User: What is the target, and where does the binder sit?

Target: MNFTCRYDLKGFSNELGLPLKDMADLFSELIKEIKGELLEARNVLETRNLESLKQINHNIKGISANYRILDLYEQSCQISNALKISCDNQTLQSLFDNLFLTFESAVQEIIAFFAHEGIDISQ

Starting minibinder: EKVESYKRKMSIFLSEDILKDYVDLAEEYVDEGGEKDDLLQKVHELLISKGVFPSSRFIFTVEKIVEN

In silico complex, binder last:
């Protein structure tokens, strides 16, 4: 079997002692939650409401770390640093664009993993 | 045994401060043979008291951990 996923979802399932069907339900909720945060970030970026962006990024960072979506976590850390130093709008927009692209890629990886295990979580 | 398992799994998600209070709730739940929904409500209240919004994803995670 040559299937691979860049997130160790099977190992995480074993660590939590949860069947993959429950893991799929958890990750479906997580996907909806992060997607909502990212869509709100797009609205808030237009008005440069930095306090809201900081809160949105904090939420995404926490979820990503806790559920082992490490590439998303790493990009959220870059955004945290950019917000601390009050980087320009172009840099901030670029960082959030990259975060959104990484999220979309992560969603496809997660969907593919569960599909390989016979579980459909298509959004 | 059960409490240590719950603590280990929840340590992935909770800060050390909140984890200590969670362990107290888990011990009470195990010792009293309480209802799962009572534990979940107390976890919900614990998170609010610490200034953390208890998302449905997180409460669902806690529920599944204590069921297994």
């Amino acid at each position: 079997m040559n299937f691979t996923c860049r997130y160790d979802l099977k190992g995480f399932s074993n660590e939590l002692g949860l069947p993959l069907k429950d893991m799929a339900d958890l990750f479906s909720e997580l996907i909806k939650e992060i997607k909502g945060e990212l869509l709100e970030a797009r609205n808030v970026l237009e008005t440069r409401n930095l306090e809201s962006l900081k809160q949105i990024n904090h939420n995404i960072k926490g979820i990503s770390a806790n559920y082992r979506i490490l590439d998303l976590y790493e990009q959220s850390c870059q955004i945290s640093n950019a917000l601390k130093i009050s980087c320009d709008n172009q840099t901030l927009q670029s960082l959030f664009d990259n975060l959104f692209l990484t999220f979309e890629s992560a969603v496809q990886e997660i969907i593919a993993f569960f599909a390989h295990e016979g579980i459909d979580i298509s959004q | 045994e059960k409490v240590e398992s719950y603590k280990r799994k929840m340590s992935i998600f909770l800060s050390e401060d909140i984890l200590k209070d969670y362990v107290d709730l888990a011990e009470e739940y195990v010792d009293e043979g309480g209802e799962k929904d009572d534990l979940l409500q107390k976890v919900h209240e614990l998170l609010i008291s610490k200034g953390v919004f208890p998302s449905s994803r997180f409460i669902f995670t806690v529920e599944k951990i204590v069921e297994n």

Expert: The target is an HPt domain-containing protein from Desulfosporosinus. Its site is mostly helical, with nonpolar and aromatic residues such as Leu16, Leu26 and Tyr67 alongside the acidic Asp22, Asp25, Glu29 and Glu33. Every structure and outcome here is a prediction, and none rests on a binding measurement.

User: What does p.Lys64Gln do to the binder?

Expert: It comes out far behind the start in the prediction. Lys64, in binder helix 4, lies against target Leu18 and forms a salt bridge with target Asp22. Glutamine is neutral, so the lost charge may be why the variant has no reliable placement.

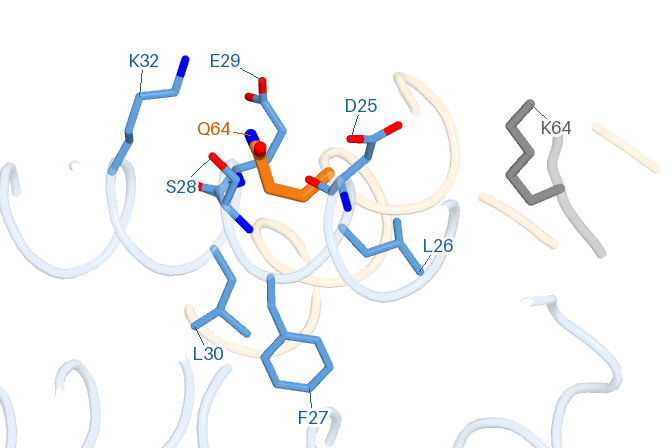
The p.Lys64Gln variant is overlaid on the earlier pose near target Asp25, Leu26 and Glu29, with the old side chain gray, the new orange and target residues blue. These views use one predicted model apiece and draw its polar contacts as dashes; the text counts only contacts that most of the models share.

User: And p.Phe13Met?

Expert: This also falls far behind. Phe13, in binder helix 1, nestles among target Phe12, Leu16, Asn66 and Tyr67. With flexible methionine the docking becomes uncertain, suggesting that hydrophobicity alone cannot replace the ring.

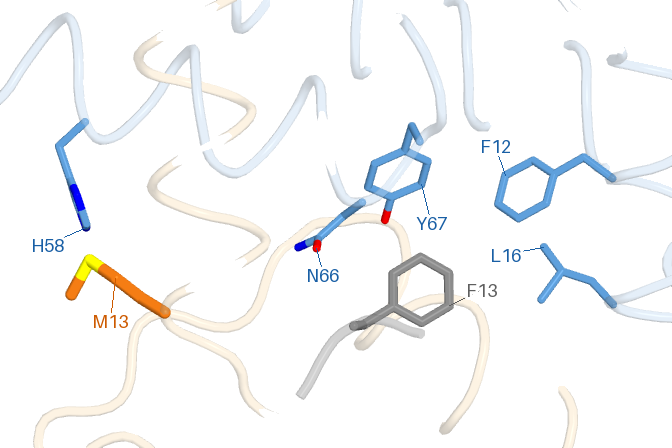
Here p.Phe13Met is laid onto the earlier pose beside target Phe12, Leu16 and Tyr67.

User: What about p.Phe13Tyr?

Expert: The prediction puts it far behind the start, with no dependable binding mode. Tyrosine keeps the ring, but its hydroxyl may be too bulky or too polar for that largely nonpolar patch.

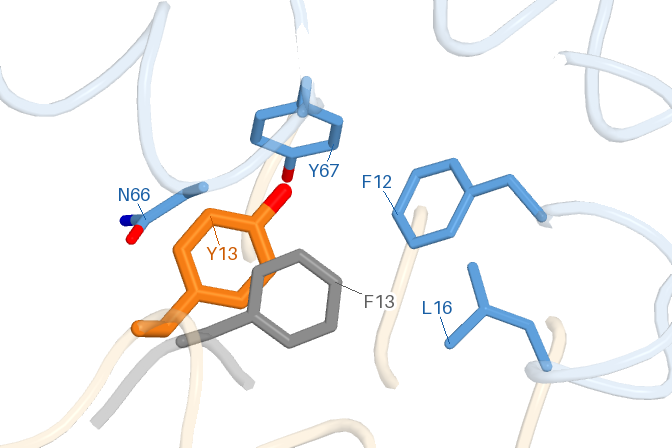
An overlay on the earlier pose shows p.Phe13Tyr with target Phe12, Leu16 and Tyr67.

User: How does p.Phe58Leu fare?

Expert: It comes out ahead and becomes the current lead. Phe58, in binder helix 4, only grazes target Tyr67, and leucine makes no lasting contact. Elsewhere, binder Phe60 gains packing against target Glu29, while binder Glu67 comes near the like-charged target Asp22. These mixed changes do not clearly explain the gain.

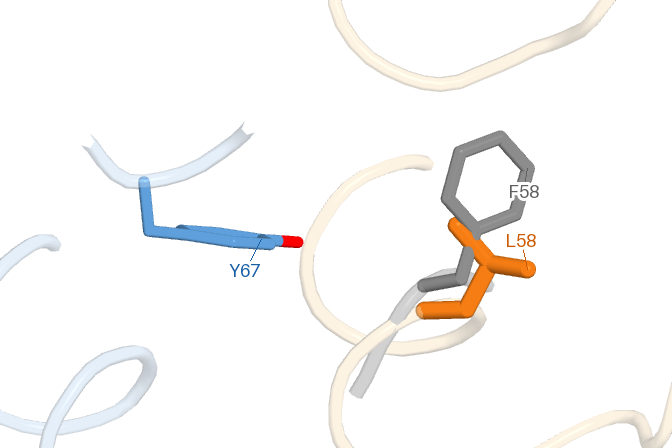
The p.Phe58Leu mutation appears beside target Tyr67.

User: With Leu58 carried forward, what does p.Phe13Ile do?

Expert: It lands far behind the current lead and cannot be placed with confidence. Branched isoleucine probably cannot reproduce the flat ring's fit against target Phe12 and Tyr67.

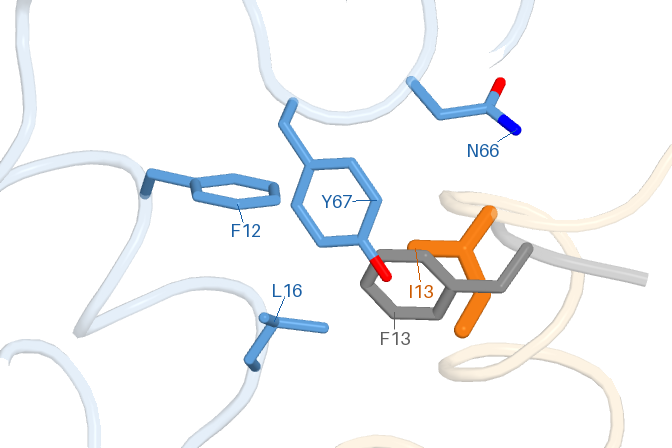
Target Phe12, Leu16, Asn66 and Tyr67 are drawn with p.Phe13Ile.

User: And p.Thr61Ser?

Expert: That variant comes out far behind. Thr61, in binder helix 4, hydrogen-bonds to target Tyr67. Serine retains a hydroxyl, yet the modelled complex is uncertain, so threonine's methyl group may help orient the bond or fill space.

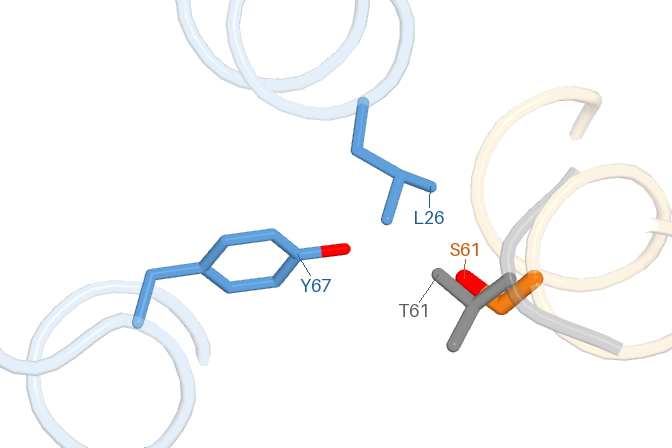
This view shows p.Thr61Ser with target Leu26 and Tyr67.

User: What happens with p.Ile12Tyr?

Expert: In the prediction it trails far behind. Ile12, in binder helix 1, brushes target Phe12, Glu15, Leu16, Asn66 and Arg68. Tyrosine hydrogen-bonds to target Glu15 and rests on Leu16. Those contacts look reasonable and leave the setback unexplained.

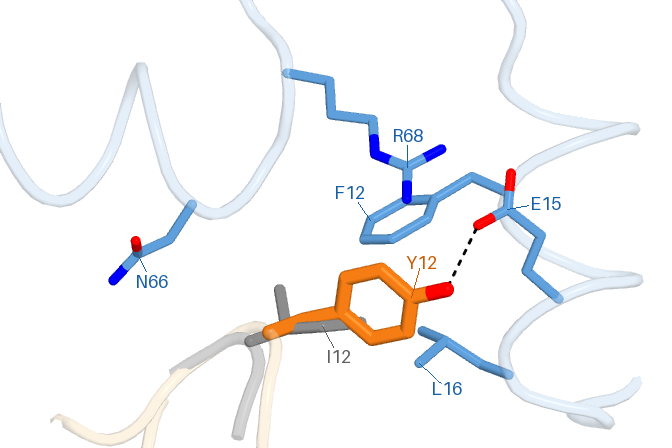
The p.Ile12Tyr mutation is shown with target Phe12, Glu15, Leu16, Asn66 and Arg68.

User: How about p.Thr61Trp?

Expert: It finishes far behind, without a credible docked arrangement. Tryptophan removes the hydroxyl that bonds to target Tyr67 and probably needs more room than this position offers.

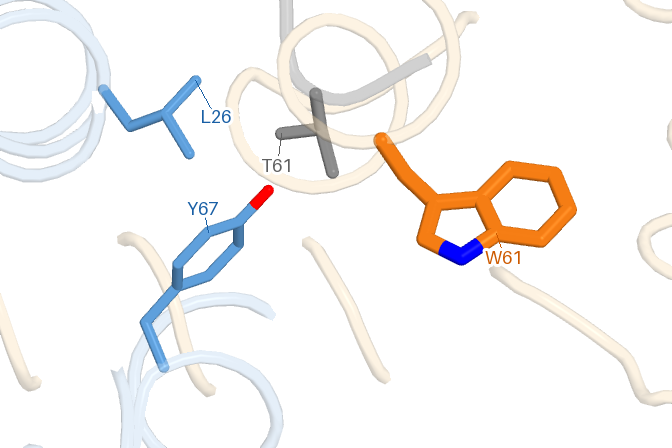
Laid onto the earlier pose, p.Thr61Trp appears with target Leu26 and Tyr67.

User: And p.Phe13Asn?

Expert: Asparagine leaves the design far behind, its position on the target unresolved. A small polar amide is presumably a poor substitute for a ring lying against target Phe12, Leu16 and Tyr67.

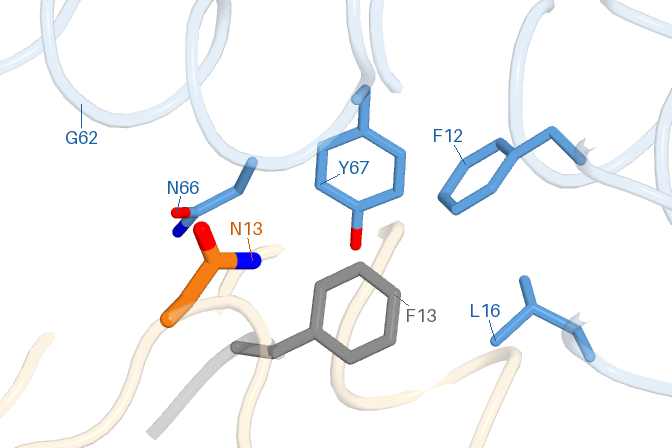
Target Phe12, Leu16 and Tyr67 accompany p.Phe13Asn, overlaid on the earlier pose.

User: What does p.Phe13Tyr do now that the binder has Leu58?

Expert: It again comes out far behind. No trustworthy placement replaces phenylalanine's packing, so the extra hydroxyl seems unwelcome in either background.

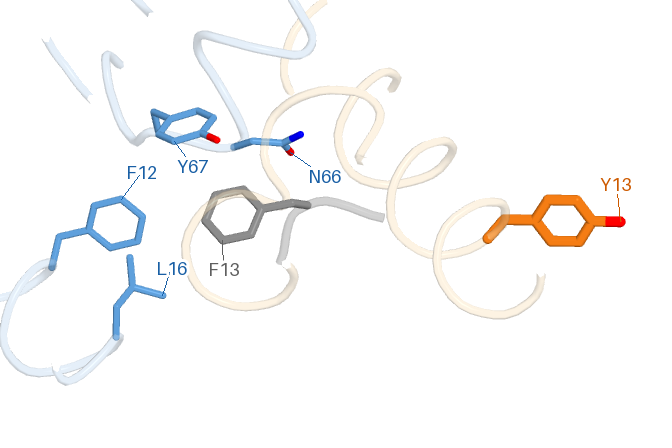
Superimposed on the earlier pose, p.Phe13Tyr is drawn with target Phe12, Leu16 and Tyr67.

User: What about p.Asn68Asp?

Expert: The prediction ranks it far behind, with uncertain docking. Asn68, at the binder's tail, touches target Leu18 and hydrogen-bonds to target Asp22. Aspartate has a similar shape, but its negative charge would likely repel that acidic partner.

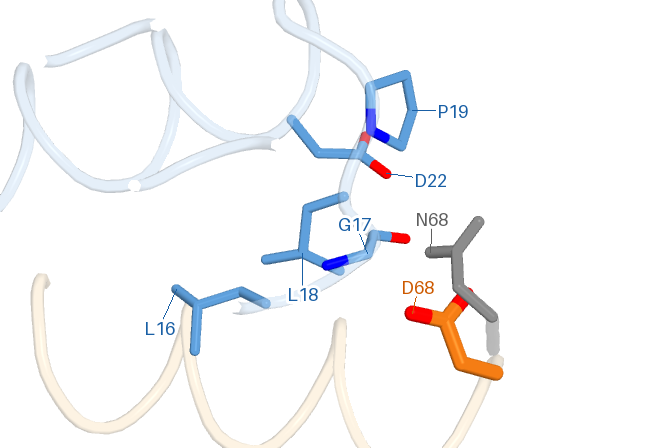
The p.Asn68Asp variant is laid onto the earlier pose near target Leu18, Pro19 and Asp22.

User: And p.Lys64Ile?

Expert: It drops far behind and has no well-defined binding mode. Isoleucine could offer nonpolar surface to target Leu18, but cannot form the salt bridge to target Asp22. As with glutamine, the missing positive charge is a plausible cause.

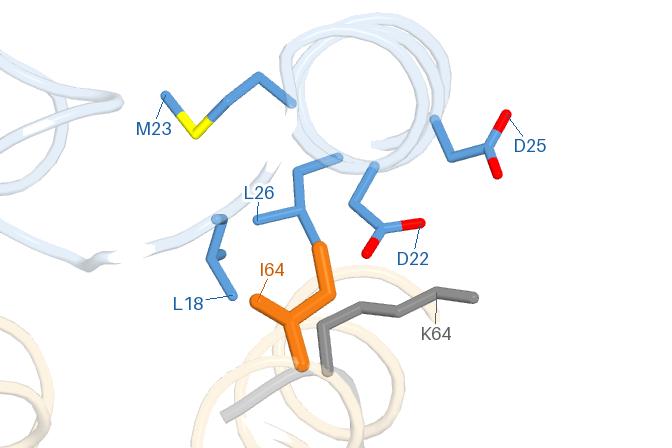
An overlay on the earlier pose shows p.Lys64Ile near target Leu18, Asp22 and Asp25.

User: How does p.Ile65Tyr do?

Expert: This one comes out far behind the current lead. Ile65, in binder helix 4, only skims target Leu18, yet the tyrosine variant cannot be reliably positioned. So light a contact does not account for the loss.

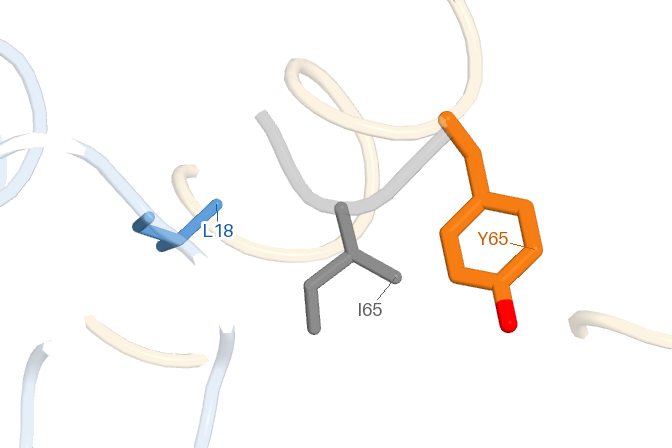
Target Leu18 is drawn with p.Ile65Tyr, superimposed on the earlier pose.

User: What about p.Arg57Thr?

Expert: It comes out far ahead in the prediction and becomes the current lead. Arg57, in binder helix 4, lies against target Glu29, Leu30, Ile63 and Tyr67, with a salt bridge to Glu33 and a hydrogen bond to Tyr67. Threonine gives up the salt bridge but still rests on target Leu30 and Tyr67. It hydrogen-bonds to target Glu33 and the Leu30 backbone, while its own backbone bonds to target Glu33 and Tyr67.

Binder Ile12 also gains packing against target Glu15 and Leu16, binder Phe53 meets target Asn59, and binder Glu67 is no longer close to target Asp22. The shorter side chain may let the whole binder seat more snugly.

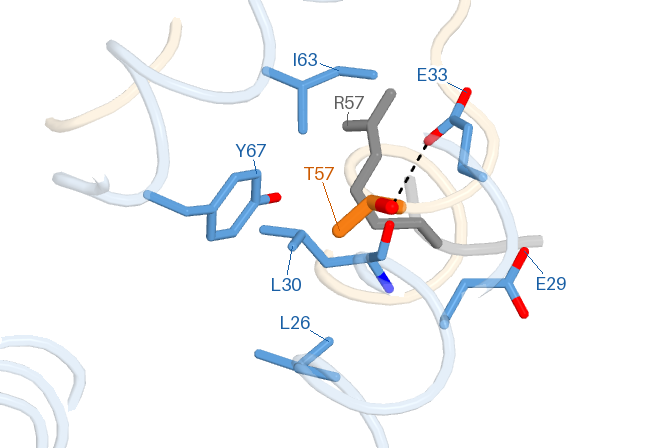
The p.Arg57Thr mutation is shown among target Glu29, Leu30, Glu33, Ile63 and Tyr67.

User: With Thr57 and Leu58 kept, what does p.Leu14Phe do?

Expert: It comes out about level, so the current lead stands. Neither side chain at this binder loop position keeps contact with the target, which fits the lack of change.

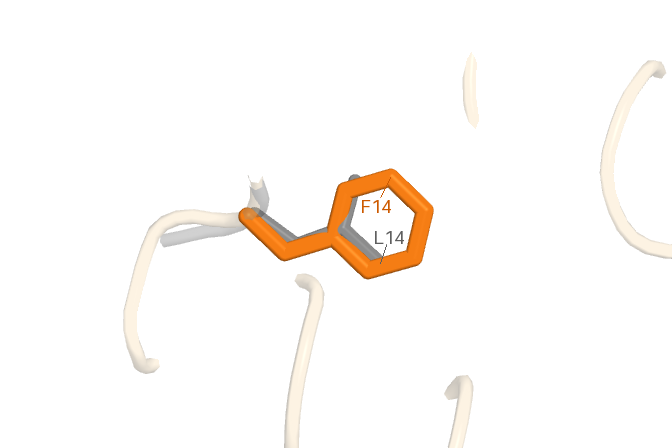
The p.Leu14Phe mutation is shown with no target residue near enough to draw.

User: And p.Phe60Leu?

Expert: The prediction places it ahead, making it the current lead. Phe60, in binder helix 4, lies across target Asp25, Leu26 and Glu29. Leucine keeps the latter two contacts, and binder Ser56 now also presses against target Glu29. A smaller nonpolar side chain may fit more easily beside these acidic residues.

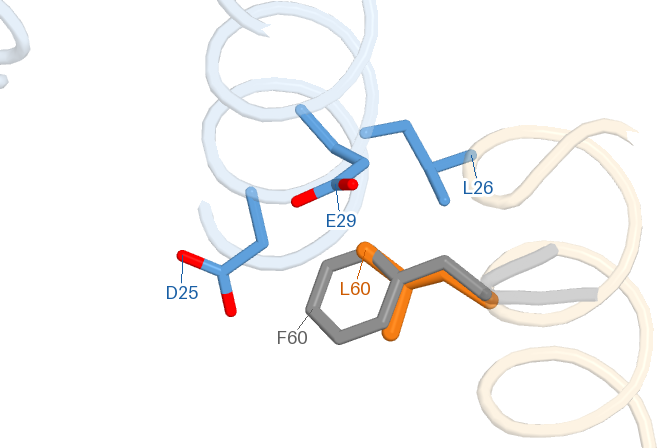
Target Asp25, Leu26 and Glu29 are drawn with p.Phe60Leu.

User: Which design is best overall?

Expert: The p.Arg57Thr/p.Phe58Leu/p.Phe60Leu variant, which comes out far ahead of the start and has a confidently predicted interface.

Final sequence: EKVESYKRKMSIFLSEDILKDYVDLAEEYVDEGGEKDDLLQKVHELLISKGVFPSSTLILTVEKIVEN

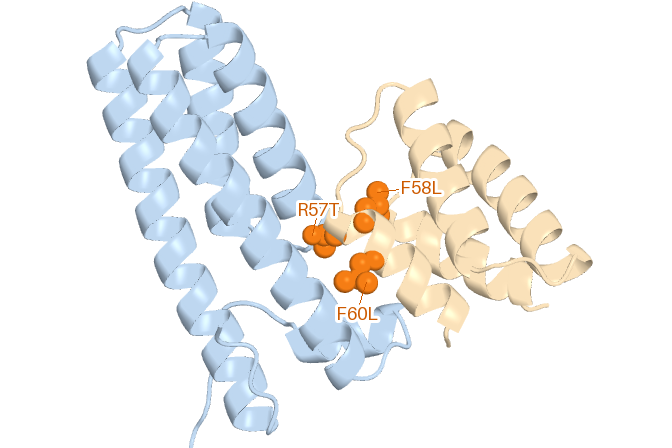
The whole complex shows the target in pale blue and the binder in pale orange, with the p.Arg57Thr/p.Phe58Leu/p.Phe60Leu side chains as orange spheres.

User: What does this target want from a binder?

Expert: In binder helix 1, the predictions favor phenylalanine at position 13, set against target Phe12, Leu16, Asn66 and Tyr67, with isoleucine next door at 12. Along helix 4 they favor compact side chains: threonine at 57 bonding to target Glu33, leucine at 60 against target Leu26 and Glu29, and threonine at 61 bonding to target Tyr67. Leucine is also preferred to phenylalanine at 58, despite making no steady contact. Toward the binder's tail, they favor positively charged Lys64, paired with target Asp22 and Asp25, and neutral Asn68, hydrogen-bonded to target Asp22.

The predictions argue against removing the charge at binder position 64, adding an acid at 68, or putting tyrosine at 12 or 65. Even conservative swaps, such as tyrosine at 13 or serine at 61, are predicted to cost heavily.